Changing a nanobody one step at a time against a DUF1499 domain-containing protein

Our target today is a DUF1499 domain-containing protein from an unclassified Acidobacteriota.

Target sequence, numbered from its first residue: MNSKATRLALLLLALGAIWAATAWPRINDVQTGRTPEYPDLRVHEYAASPEKVAQAIKDVLGRLPGWTLVGAGQGSAGHAIQALHETGFFVLKEEITIQIRREGGRTRVSVRSRSQTGPWDLGQNARNIRELLAALDAQVSS

Starting nanobody, also numbered straight along the chain: DVQLVESGGGLVQPGGSLRLSCAASESIVSKSYMAWYRQGPGEQRELVAVITLSGSTFYADSVKGRFTISRDNAKNMVYLLMSNLRPEDTAVYYCNRIRKGPWGQGTQVTVSS

The two are predicted to dock like this:
Amino acid sequence: MNSKATRLALLLLALGAIWAATAWPRINDVQTGRTPEYPDLRVHEYAASPEKVAQAIKDVLGRLPGWTLVGAGQGSAGHAIQALHETGFFVLKEEITIQIRREGGRTRVSVRSRSQTGPWDLGQNARNIRELLAALDAQVSS
Amino acid sequence: DVQLVESGGGLVQPGGSLRLSCAASESIVSKSYMAWYRQGPGEQRELVAVITLSGSTFYADSVKGRFTISRDNAKNMVYLLMSNLRPEDTAVYYCNRIRKGPWGQGTQVTVSS
């Protein structure tokens, strides 16, 4: 038995675990404009009406793999859309809340993605928000 | 292979109530988004209610305020309490994990005066 190969394999596993432990913040609830670990995730604004932006979000959710629209409503504070996300593995599952409101002549979209499956999301909530907002930006002119 | 067995359907008058049950063959209810779907004659299957891992619930607009989804993780069961039933609620009702097959046989609900 080659003990040097075994020690190298264990070292490589330990180094991989250290890299994984430092690759993402150890959090599981991410919101645009409110999560200091992800300062790039800001509220997005659009010239289009809240109704048009809400419809664009529903359209985007209908075509993004792994996403499911589960609710939409309108109230005095604006529109709210609820969605679920899961990867190809059932281990990572997230609940997404999207708030759309008219502020100062513009439509503001804020997104929260929160894990259902564990205390550490391995970066998935941030990836969800980036994917959704990138697709929305592409569909709706500012 | 996951098997899903729906039960509790039947014939009721408008305004009546029914409680549907769903038994899963494996311990999946605590680990999955669970949902009720329905399919009327000649229609596509539609999502009716969802319960998440955290216990959040979501409902189709047509059933909000009248239907309640719940689950019992220890018994691996999902339920749908249907109140104030209307003729348009007539359908075969199915439970499943969200975005997954296979489907069970379903349970028929008929609302007729």

Everything I say about structure or binding comes from computed models of the two proteins together, and none of it has been measured.

The first mutant carries L53Y, in CDR2. It is predicted to bind more weakly than the parent, which here is the starting design. In the parent, binder L53 packs against K93 and Q116 of the target, and its backbone hydrogen-bonds to Q116. With tyrosine there, the model no longer settles on a trustworthy arrangement. Perhaps the larger, more polar side chain is harder to accommodate where a compact greasy one sat. The mutation is dropped.

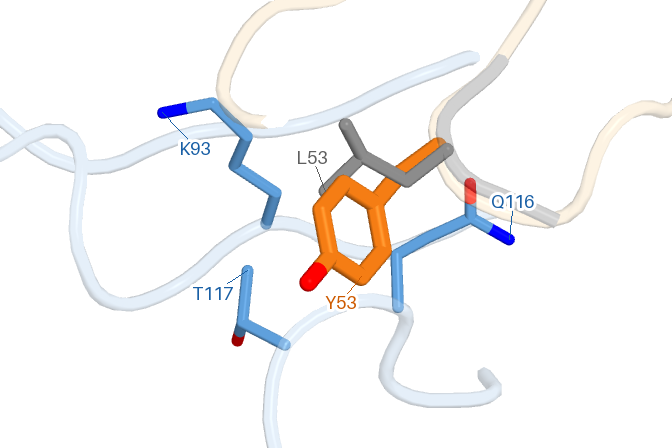
Close-up of L53Y laid onto the earlier design's pose, with the old side chain in gray, the new one in orange and target residues K93, Q116 and T117 in blue. Dashes in these pictures mark polar contacts in a single prediction; the text follows the consensus of the predictions, so the two can differ.

The next mutation is Y33L, in CDR1. This mutant scores below the parent. Y33 of the binder packs on target residues L84, K93 and Q116, and its side chain hydrogen-bonds to the backbone of H85 and E94. Leucine is still greasy, but it has no aromatic ring and cannot form those hydrogen bonds. The loss of the broad ring is a likely reason for the drop, and no reliable pose emerges for the mutant. Y33 stays.

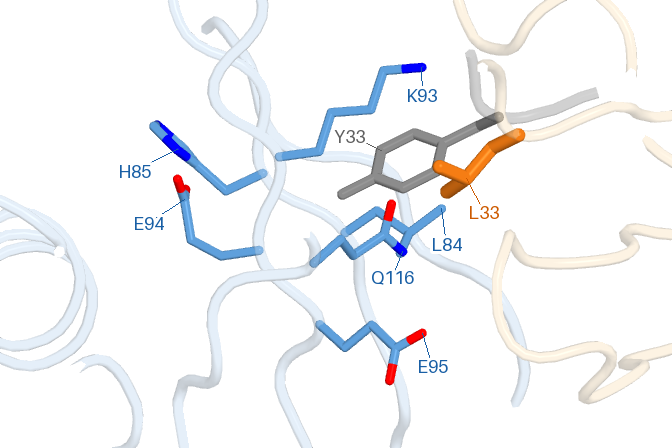
Close-up of Y33L with target residues L84, H85, K93, E94, E95 and Q116.

Back to CDR2 with L53H. The change is computed to be unfavorable. The parent's leucine offers the target a purely greasy surface beside K93 and Q116, while histidine brings a polar ring. That loss of greasy character may be what hurts, though the mutant's own contacts can't be read with any confidence. The parent is unchanged.

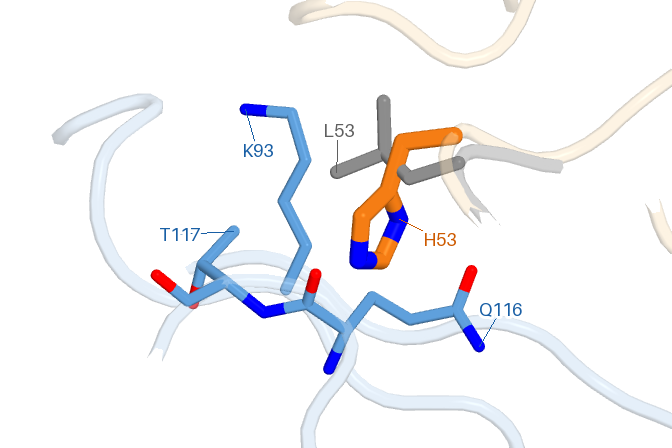
Close-up of L53H laid onto the earlier design's pose, with target residues K93, Q116 and T117.

Same position, now L53W. This one is expected to be a weaker binder than the parent. Tryptophan is greasy enough, so polarity is a poor explanation here, and sheer size is the more plausible one: it is much bulkier than the leucine that packs on the target's K93 and Q116. Once again the model gives no dependable placement. L53 is kept.

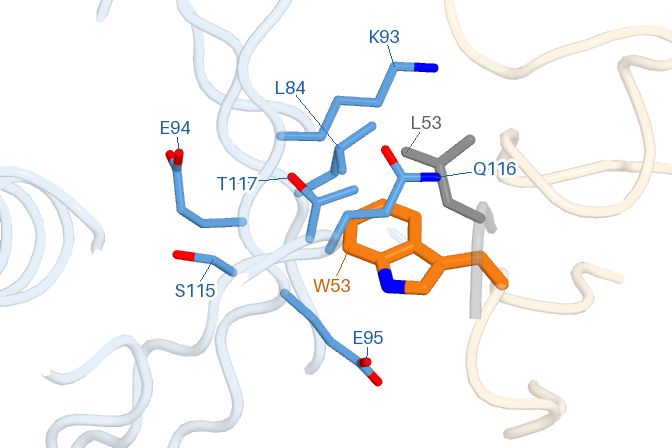
Close-up of L53W with target residues L84, K93, E94, E95, S115, Q116 and T117.

The next mutant has two mutations, F58I in CDR2 and I98L in CDR3. Together they are predicted to weaken binding. In the parent, binder F58 packs on V70 and Q82 of the target, and I98 packs on T68. Both replacements are greasy, so this is a test of shape more than of polarity. The modeled interface is too uncertain to show what either new side chain does, and from the pair alone we can't say which one is responsible. Neither is carried forward.

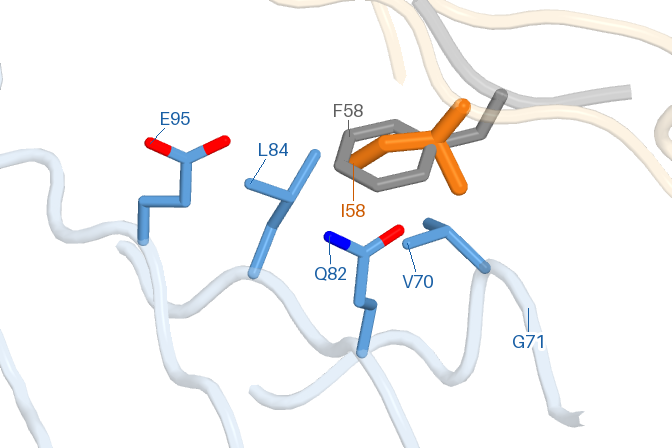
Close-up of F58I with target residues V70, G71, Q82, L84 and E95.

Now I98L by itself, on that same parent. This mutant is predicted to bind more tightly. I98 touches only T68 of the target, whereas L98 packs on both T68 and L84, so the gain plausibly comes from covering more greasy surface. Nearby, binder R99 picks up packing on T68 and gives up its packing on E86. The result also speaks to the previous pair: since I98L helps alone, F58I is the likely source of that loss. I98L is carried forward, and this mutant becomes the parent.

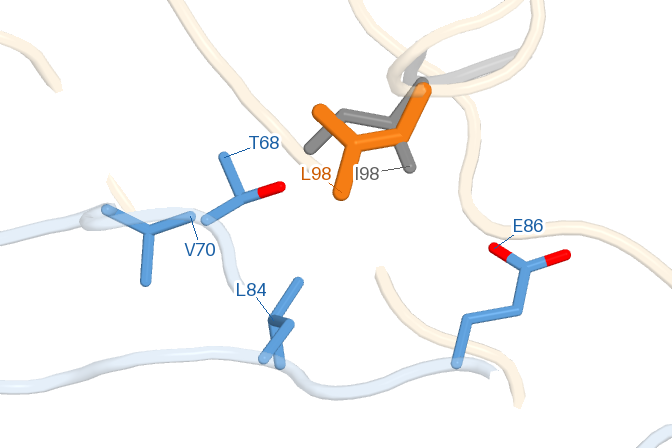
Close-up of I98L with target residues T68, V70, L84 and E86.

Two mutations next: Y33S in CDR1 and F58K in CDR2. The mutant scores far below the parent. Both positions hold aromatic side chains in the parent. Y33 packs on L84, E86, K93 and Q116 of the target, and F58 on V70, Q82 and E95. Serine is small and polar, and lysine is charged and has no ring, so a large loss of packing is the probable cause. The pair doesn't tell us how to divide the damage, and the mutant has no dependable pose. Both mutations are dropped.

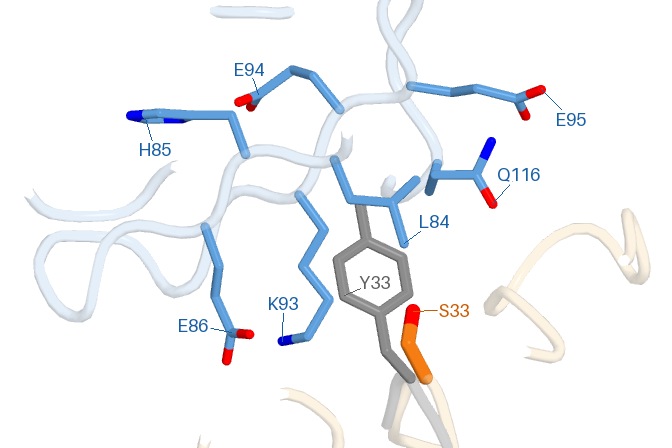
Close-up of Y33S laid onto the earlier design's pose, with target residues L84, H85, E86, K93, E94, E95 and Q116.

We move to CDR3 with L98T and R99W together. This mutant is expected to be a much weaker binder. In the parent, L98 packs on the target's T68 and L84, while the R99 side chain hydrogen-bonds to the backbone of W67 and packs on T68. Threonine is smaller and more polar than leucine, and tryptophan lacks arginine's positive charge. Either change could matter, and the trial doesn't separate them. The modeled pose is unreliable too, so the parent stands.

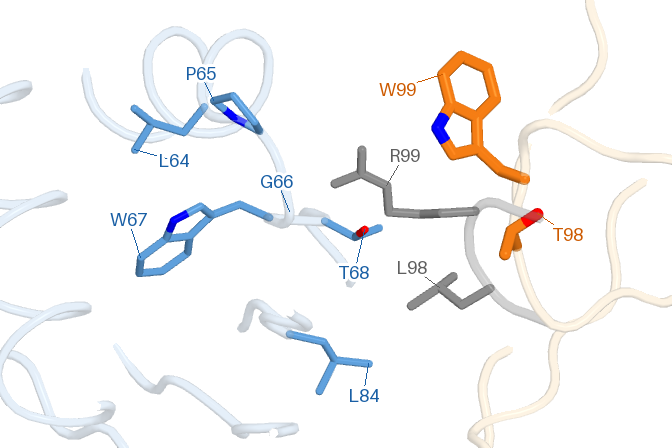
Close-up of R99W and L98T laid onto the earlier design's pose, with target residues L64, P65, G66, W67, T68 and L84.

Next come two neighbors in CDR2, G55D and S56R. The pair is predicted to strengthen binding. Position 55 has no lasting contact with the target before or after. At 56, the parent's serine hydrogen-bonds to the target's E95, and the new arginine packs on E95 and forms a salt bridge with it. Opposite charges meeting there probably help, even though R56 also lies near R114, a like charge, and binder S54 loses a hydrogen bond to Q116. The contacts point to S56R, but G55D was never tried alone. Both are carried into the new parent.

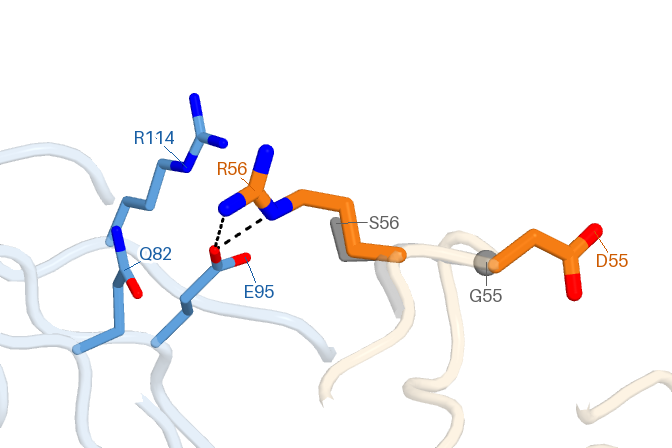
Close-up of S56R and G55D with target residues Q82, E95 and R114.

Another pair follows, F58L in CDR2 and R99L in CDR3. The computed effect is strongly unfavorable. F58 loses its aromatic ring, which in the parent packs on V70 and Q82 of the target. R99, which packs on T68, loses its charge and polarity. Leucine is greasy at both sites, so greasiness alone evidently isn't enough to keep the parent's predicted strength. Which substitution costs more is unknown, and no clear pose is available to help. Neither is kept.

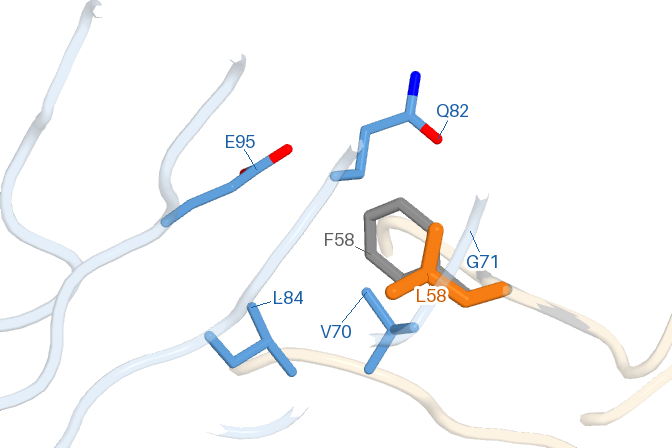
Close-up of F58L laid onto the earlier design's pose, with target residues V70, G71, Q82, L84 and E95.

A single mutation in CDR3 now, L98R. This mutant is predicted to bind far more weakly than its parent. L98 packs on target residues T68 and L84, and arginine puts a long, charged side chain where a greasy one was. Placing a charge against L84 is a likely penalty. The target's E86 is in the neighborhood, but any attraction to it doesn't rescue the prediction, and the model finds no convincing pose. L98 remains.

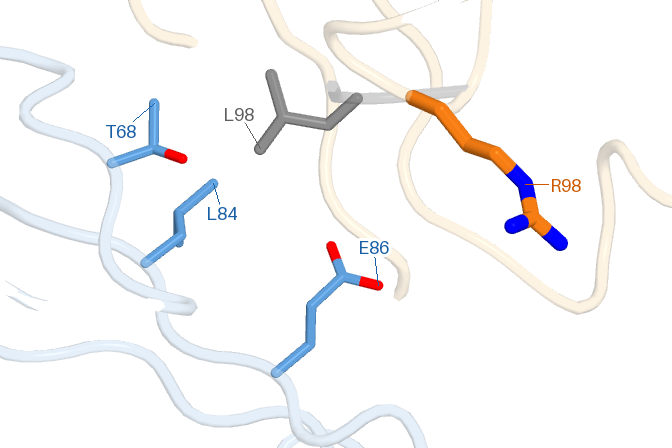
Close-up of L98R laid onto the earlier design's pose, with target residues T68, L84 and E86.

Back to CDR1 for Y33F, which removes only a hydroxyl group. The mutant scores far above the parent. Y33 packs on L84, K93 and Q116 of the target and hydrogen-bonds to the backbone of E94. F33 gives up that hydrogen bond, keeps the packing and adds contact with E86. One reading is that the hydroxyl costs more to bury than its hydrogen bond returns, while the ring does the useful work. The contacts alone don't fully account for so large a gain. Y33F goes into the new parent.

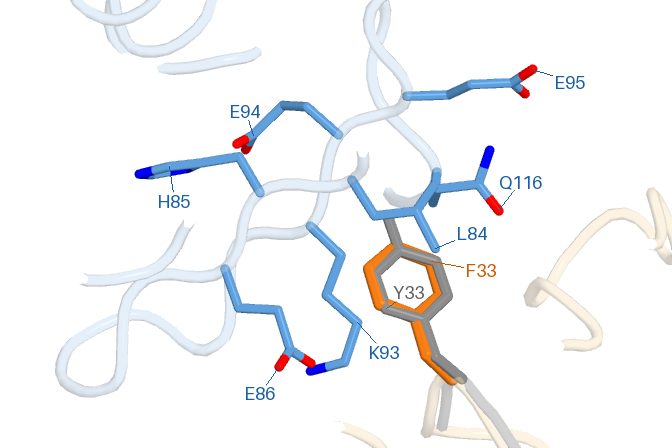
Close-up of Y33F with target residues L84, H85, E86, K93, E94, E95 and Q116.

Three mutations arrive together: S54R in CDR2, and R99K and G101T in CDR3. This mutant is computed to be favorable relative to the parent. S54 made a backbone hydrogen bond to the target's Q116. R54 instead packs on Q116, and its side chain hydrogen-bonds to the backbone of S115, although it sits near the like charge of R114. K99 keeps what R99 had, a hydrogen bond to the backbone of W67 and packing on T68. T101, like G101, has no steady contact. Binder K100, itself unchanged, gains a salt bridge with E86. The added polar and charged contacts may explain the improvement, but no single mutation can claim it. All three are carried forward.

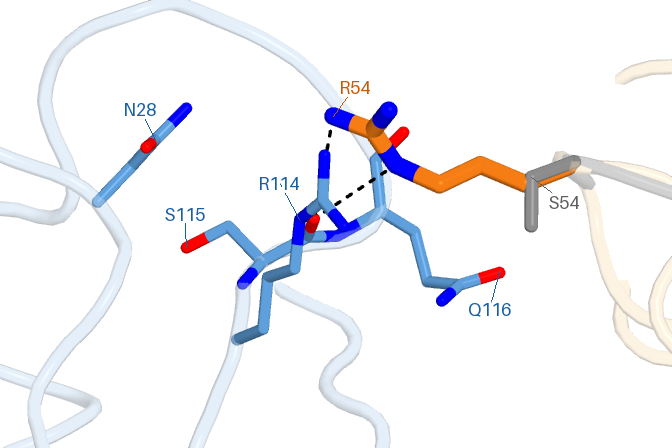
Close-up of S54R with target residues N28, R114, S115 and Q116.

In CDR2 again, the next mutant combines F58W and Y59W. It is predicted to bind more weakly than the parent. F58 packs on V70, Q82 and E95 of the target, but W58 keeps only V70. Y59 merely grazes V70, and W59 has no steady contact at all. So two larger aromatics end up with less contact, perhaps because the added bulk fits poorly. The lost contacts are mostly at 58, though the mutations weren't tested separately. The parent keeps F58 and Y59.

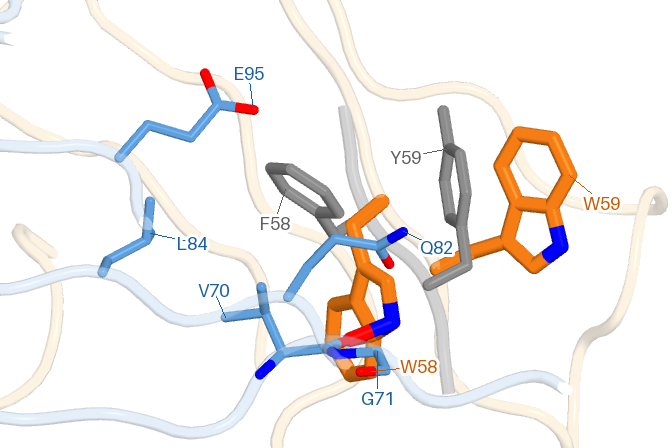
Close-up of F58W and Y59W with target residues V70, G71, Q82, L84 and E95.

Now F33R, in CDR1. This mutant is expected to be a much weaker binder. The parent's F33 packs on L84, E86, K93 and Q116 of the target. Arginine takes away the ring and brings a positive charge close to K93, which is positive as well. Losing the aromatic packing is the likely reason, perhaps with some repulsion on top, and the model can't place the mutant with confidence. F33 stays.

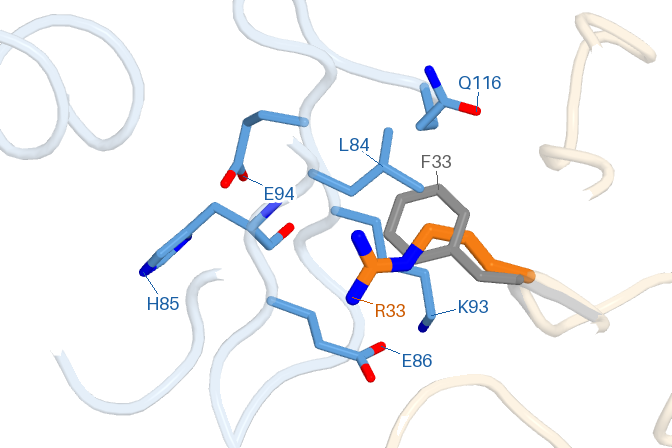
Close-up of F33R laid onto the earlier design's pose, with target residues L84, H85, E86, K93, E94 and Q116.

T52L is next, in CDR2. The mutation is predicted to weaken binding. T52 packs on the target's L84 and hydrogen-bonds to Q116. L52 still packs on L84 and adds packing on E95 and Q116, but its side chain can't hydrogen-bond. Elsewhere, the salt bridge between binder K100 and target E86 disappears. More packing, then, doesn't seem to pay for the polar contacts that are lost. T52 is retained.

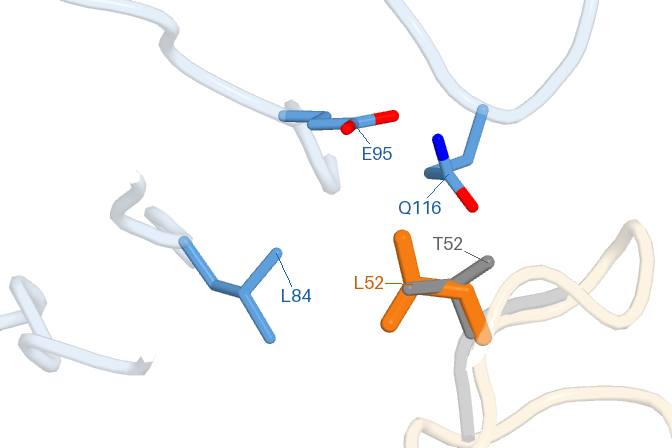
Close-up of T52L with target residues L84, E95 and Q116.

Then F58Y, a hydroxyl added in CDR2. This mutant scores level with the parent. Y58 keeps all of F58's packing, on V70, Q82 and E95 of the target, and gains a hydrogen bond to E95. Meanwhile binder F33 loses its contact with E86. The gain and the loss may roughly cancel. With no predicted advantage, the mutation isn't adopted.

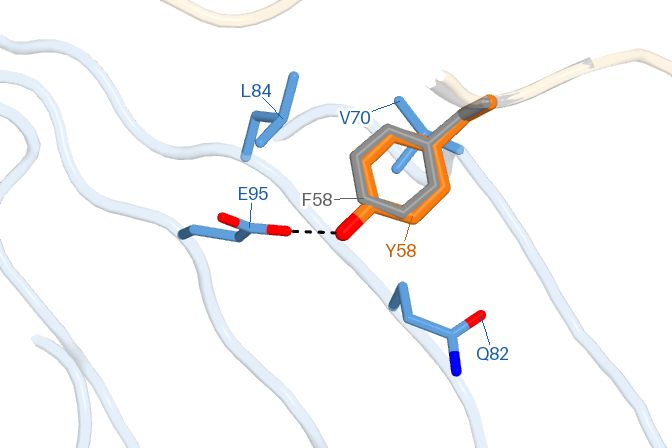
Close-up of F58Y with target residues V70, Q82, L84 and E95.

This mutant combines S32F in CDR1 with L53R and R56G in CDR2. It is predicted to bind far more weakly than the parent. S32 has only slight contact with the target's K93. L53 packs on K93 and Q116, with a backbone hydrogen bond to Q116, and R56 packs on E95 and forms a salt bridge with it. L53R places a positive charge near K93, and R56G removes the side chain that pairs with E95. Both are plausible causes, but the three can't be separated and the pose is unreliable. The parent is left as it was.

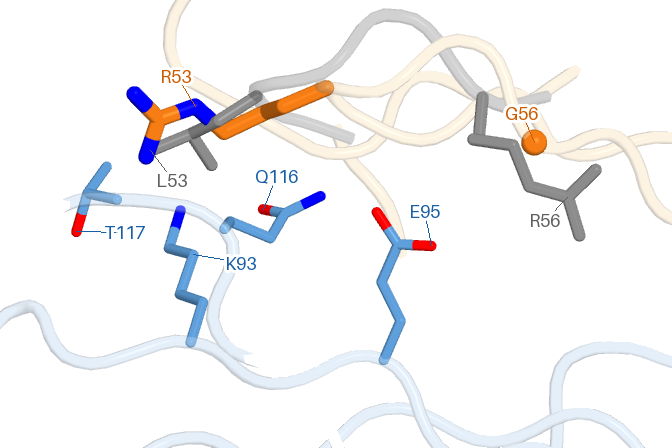
Close-up of L53R and R56G with target residues K93, E95, Q116 and T117.

That leaves the parent from the S54R, R99K and G101T mutant as the best design overall. Relative to the start it carries Y33F, S54R, G55D, S56R, I98L, R99K and G101T, and it is predicted to bind much more tightly than the starting nanobody.

Final nanobody sequence: DVQLVESGGGLVQPGGSLRLSCAASESIVSKSFMAWYRQGPGEQRELVAVITLRDRTFYADSVKGRFTISRDNAKNMVYLLMSNLRPEDTAVYYCNRLKKTPWGQGTQVTVSS

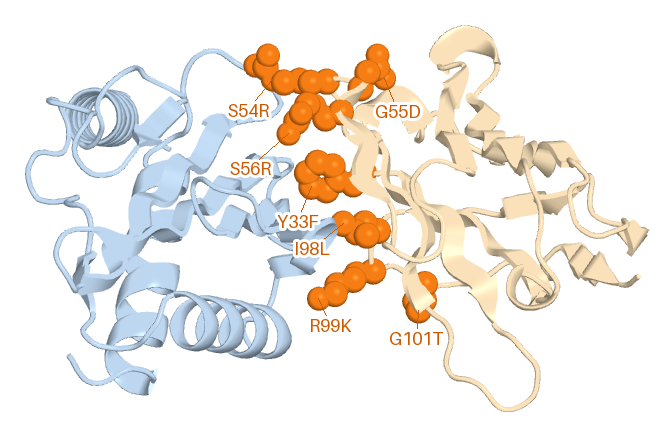
The whole final complex, with the target in pale blue, the binder in pale orange and the side chains that differ from the start as orange spheres.

So what does this target want from a binder? The predictions favor a greasy center with charged and polar contacts around it. At binder position 33, they favor phenylalanine, packed on the target's L84, E86, K93 and Q116. Tyrosine is workable but much weaker, and leucine and arginine do worse still against their own parents. At 58, an aromatic of moderate size suits V70, Q82 and E95: phenylalanine and tyrosine come out even, isoleucine looks harmful, and leucine, lysine and tryptophan appear only in losing combinations.

At 98, leucine is favored because it reaches both T68 and L84, and arginine is strongly disfavored. At 53, leucine is the one to keep beside K93 and Q116. Tyrosine, histidine and tryptophan each lose on their own, and arginine loses in company. At 52, threonine's small polar side chain, bonded to Q116, is preferred to leucine.

Around that center, charge should match the target. Arginine at 56 faces E95, and lysine at 100 faces E86. Arginine at 54 reaches S115 and Q116 despite the nearby R114, and lysine at 99 keeps the hydrogen bond to the backbone of W67. The gains at 54, 56 and 99 came in combinations, so their separate shares remain open, as does any role for D55 or T101, which show no steady contact. What the predictions advise against is charge in the greasy center, extra bulk at 53, and trading T52's hydrogen bond for more greasy surface.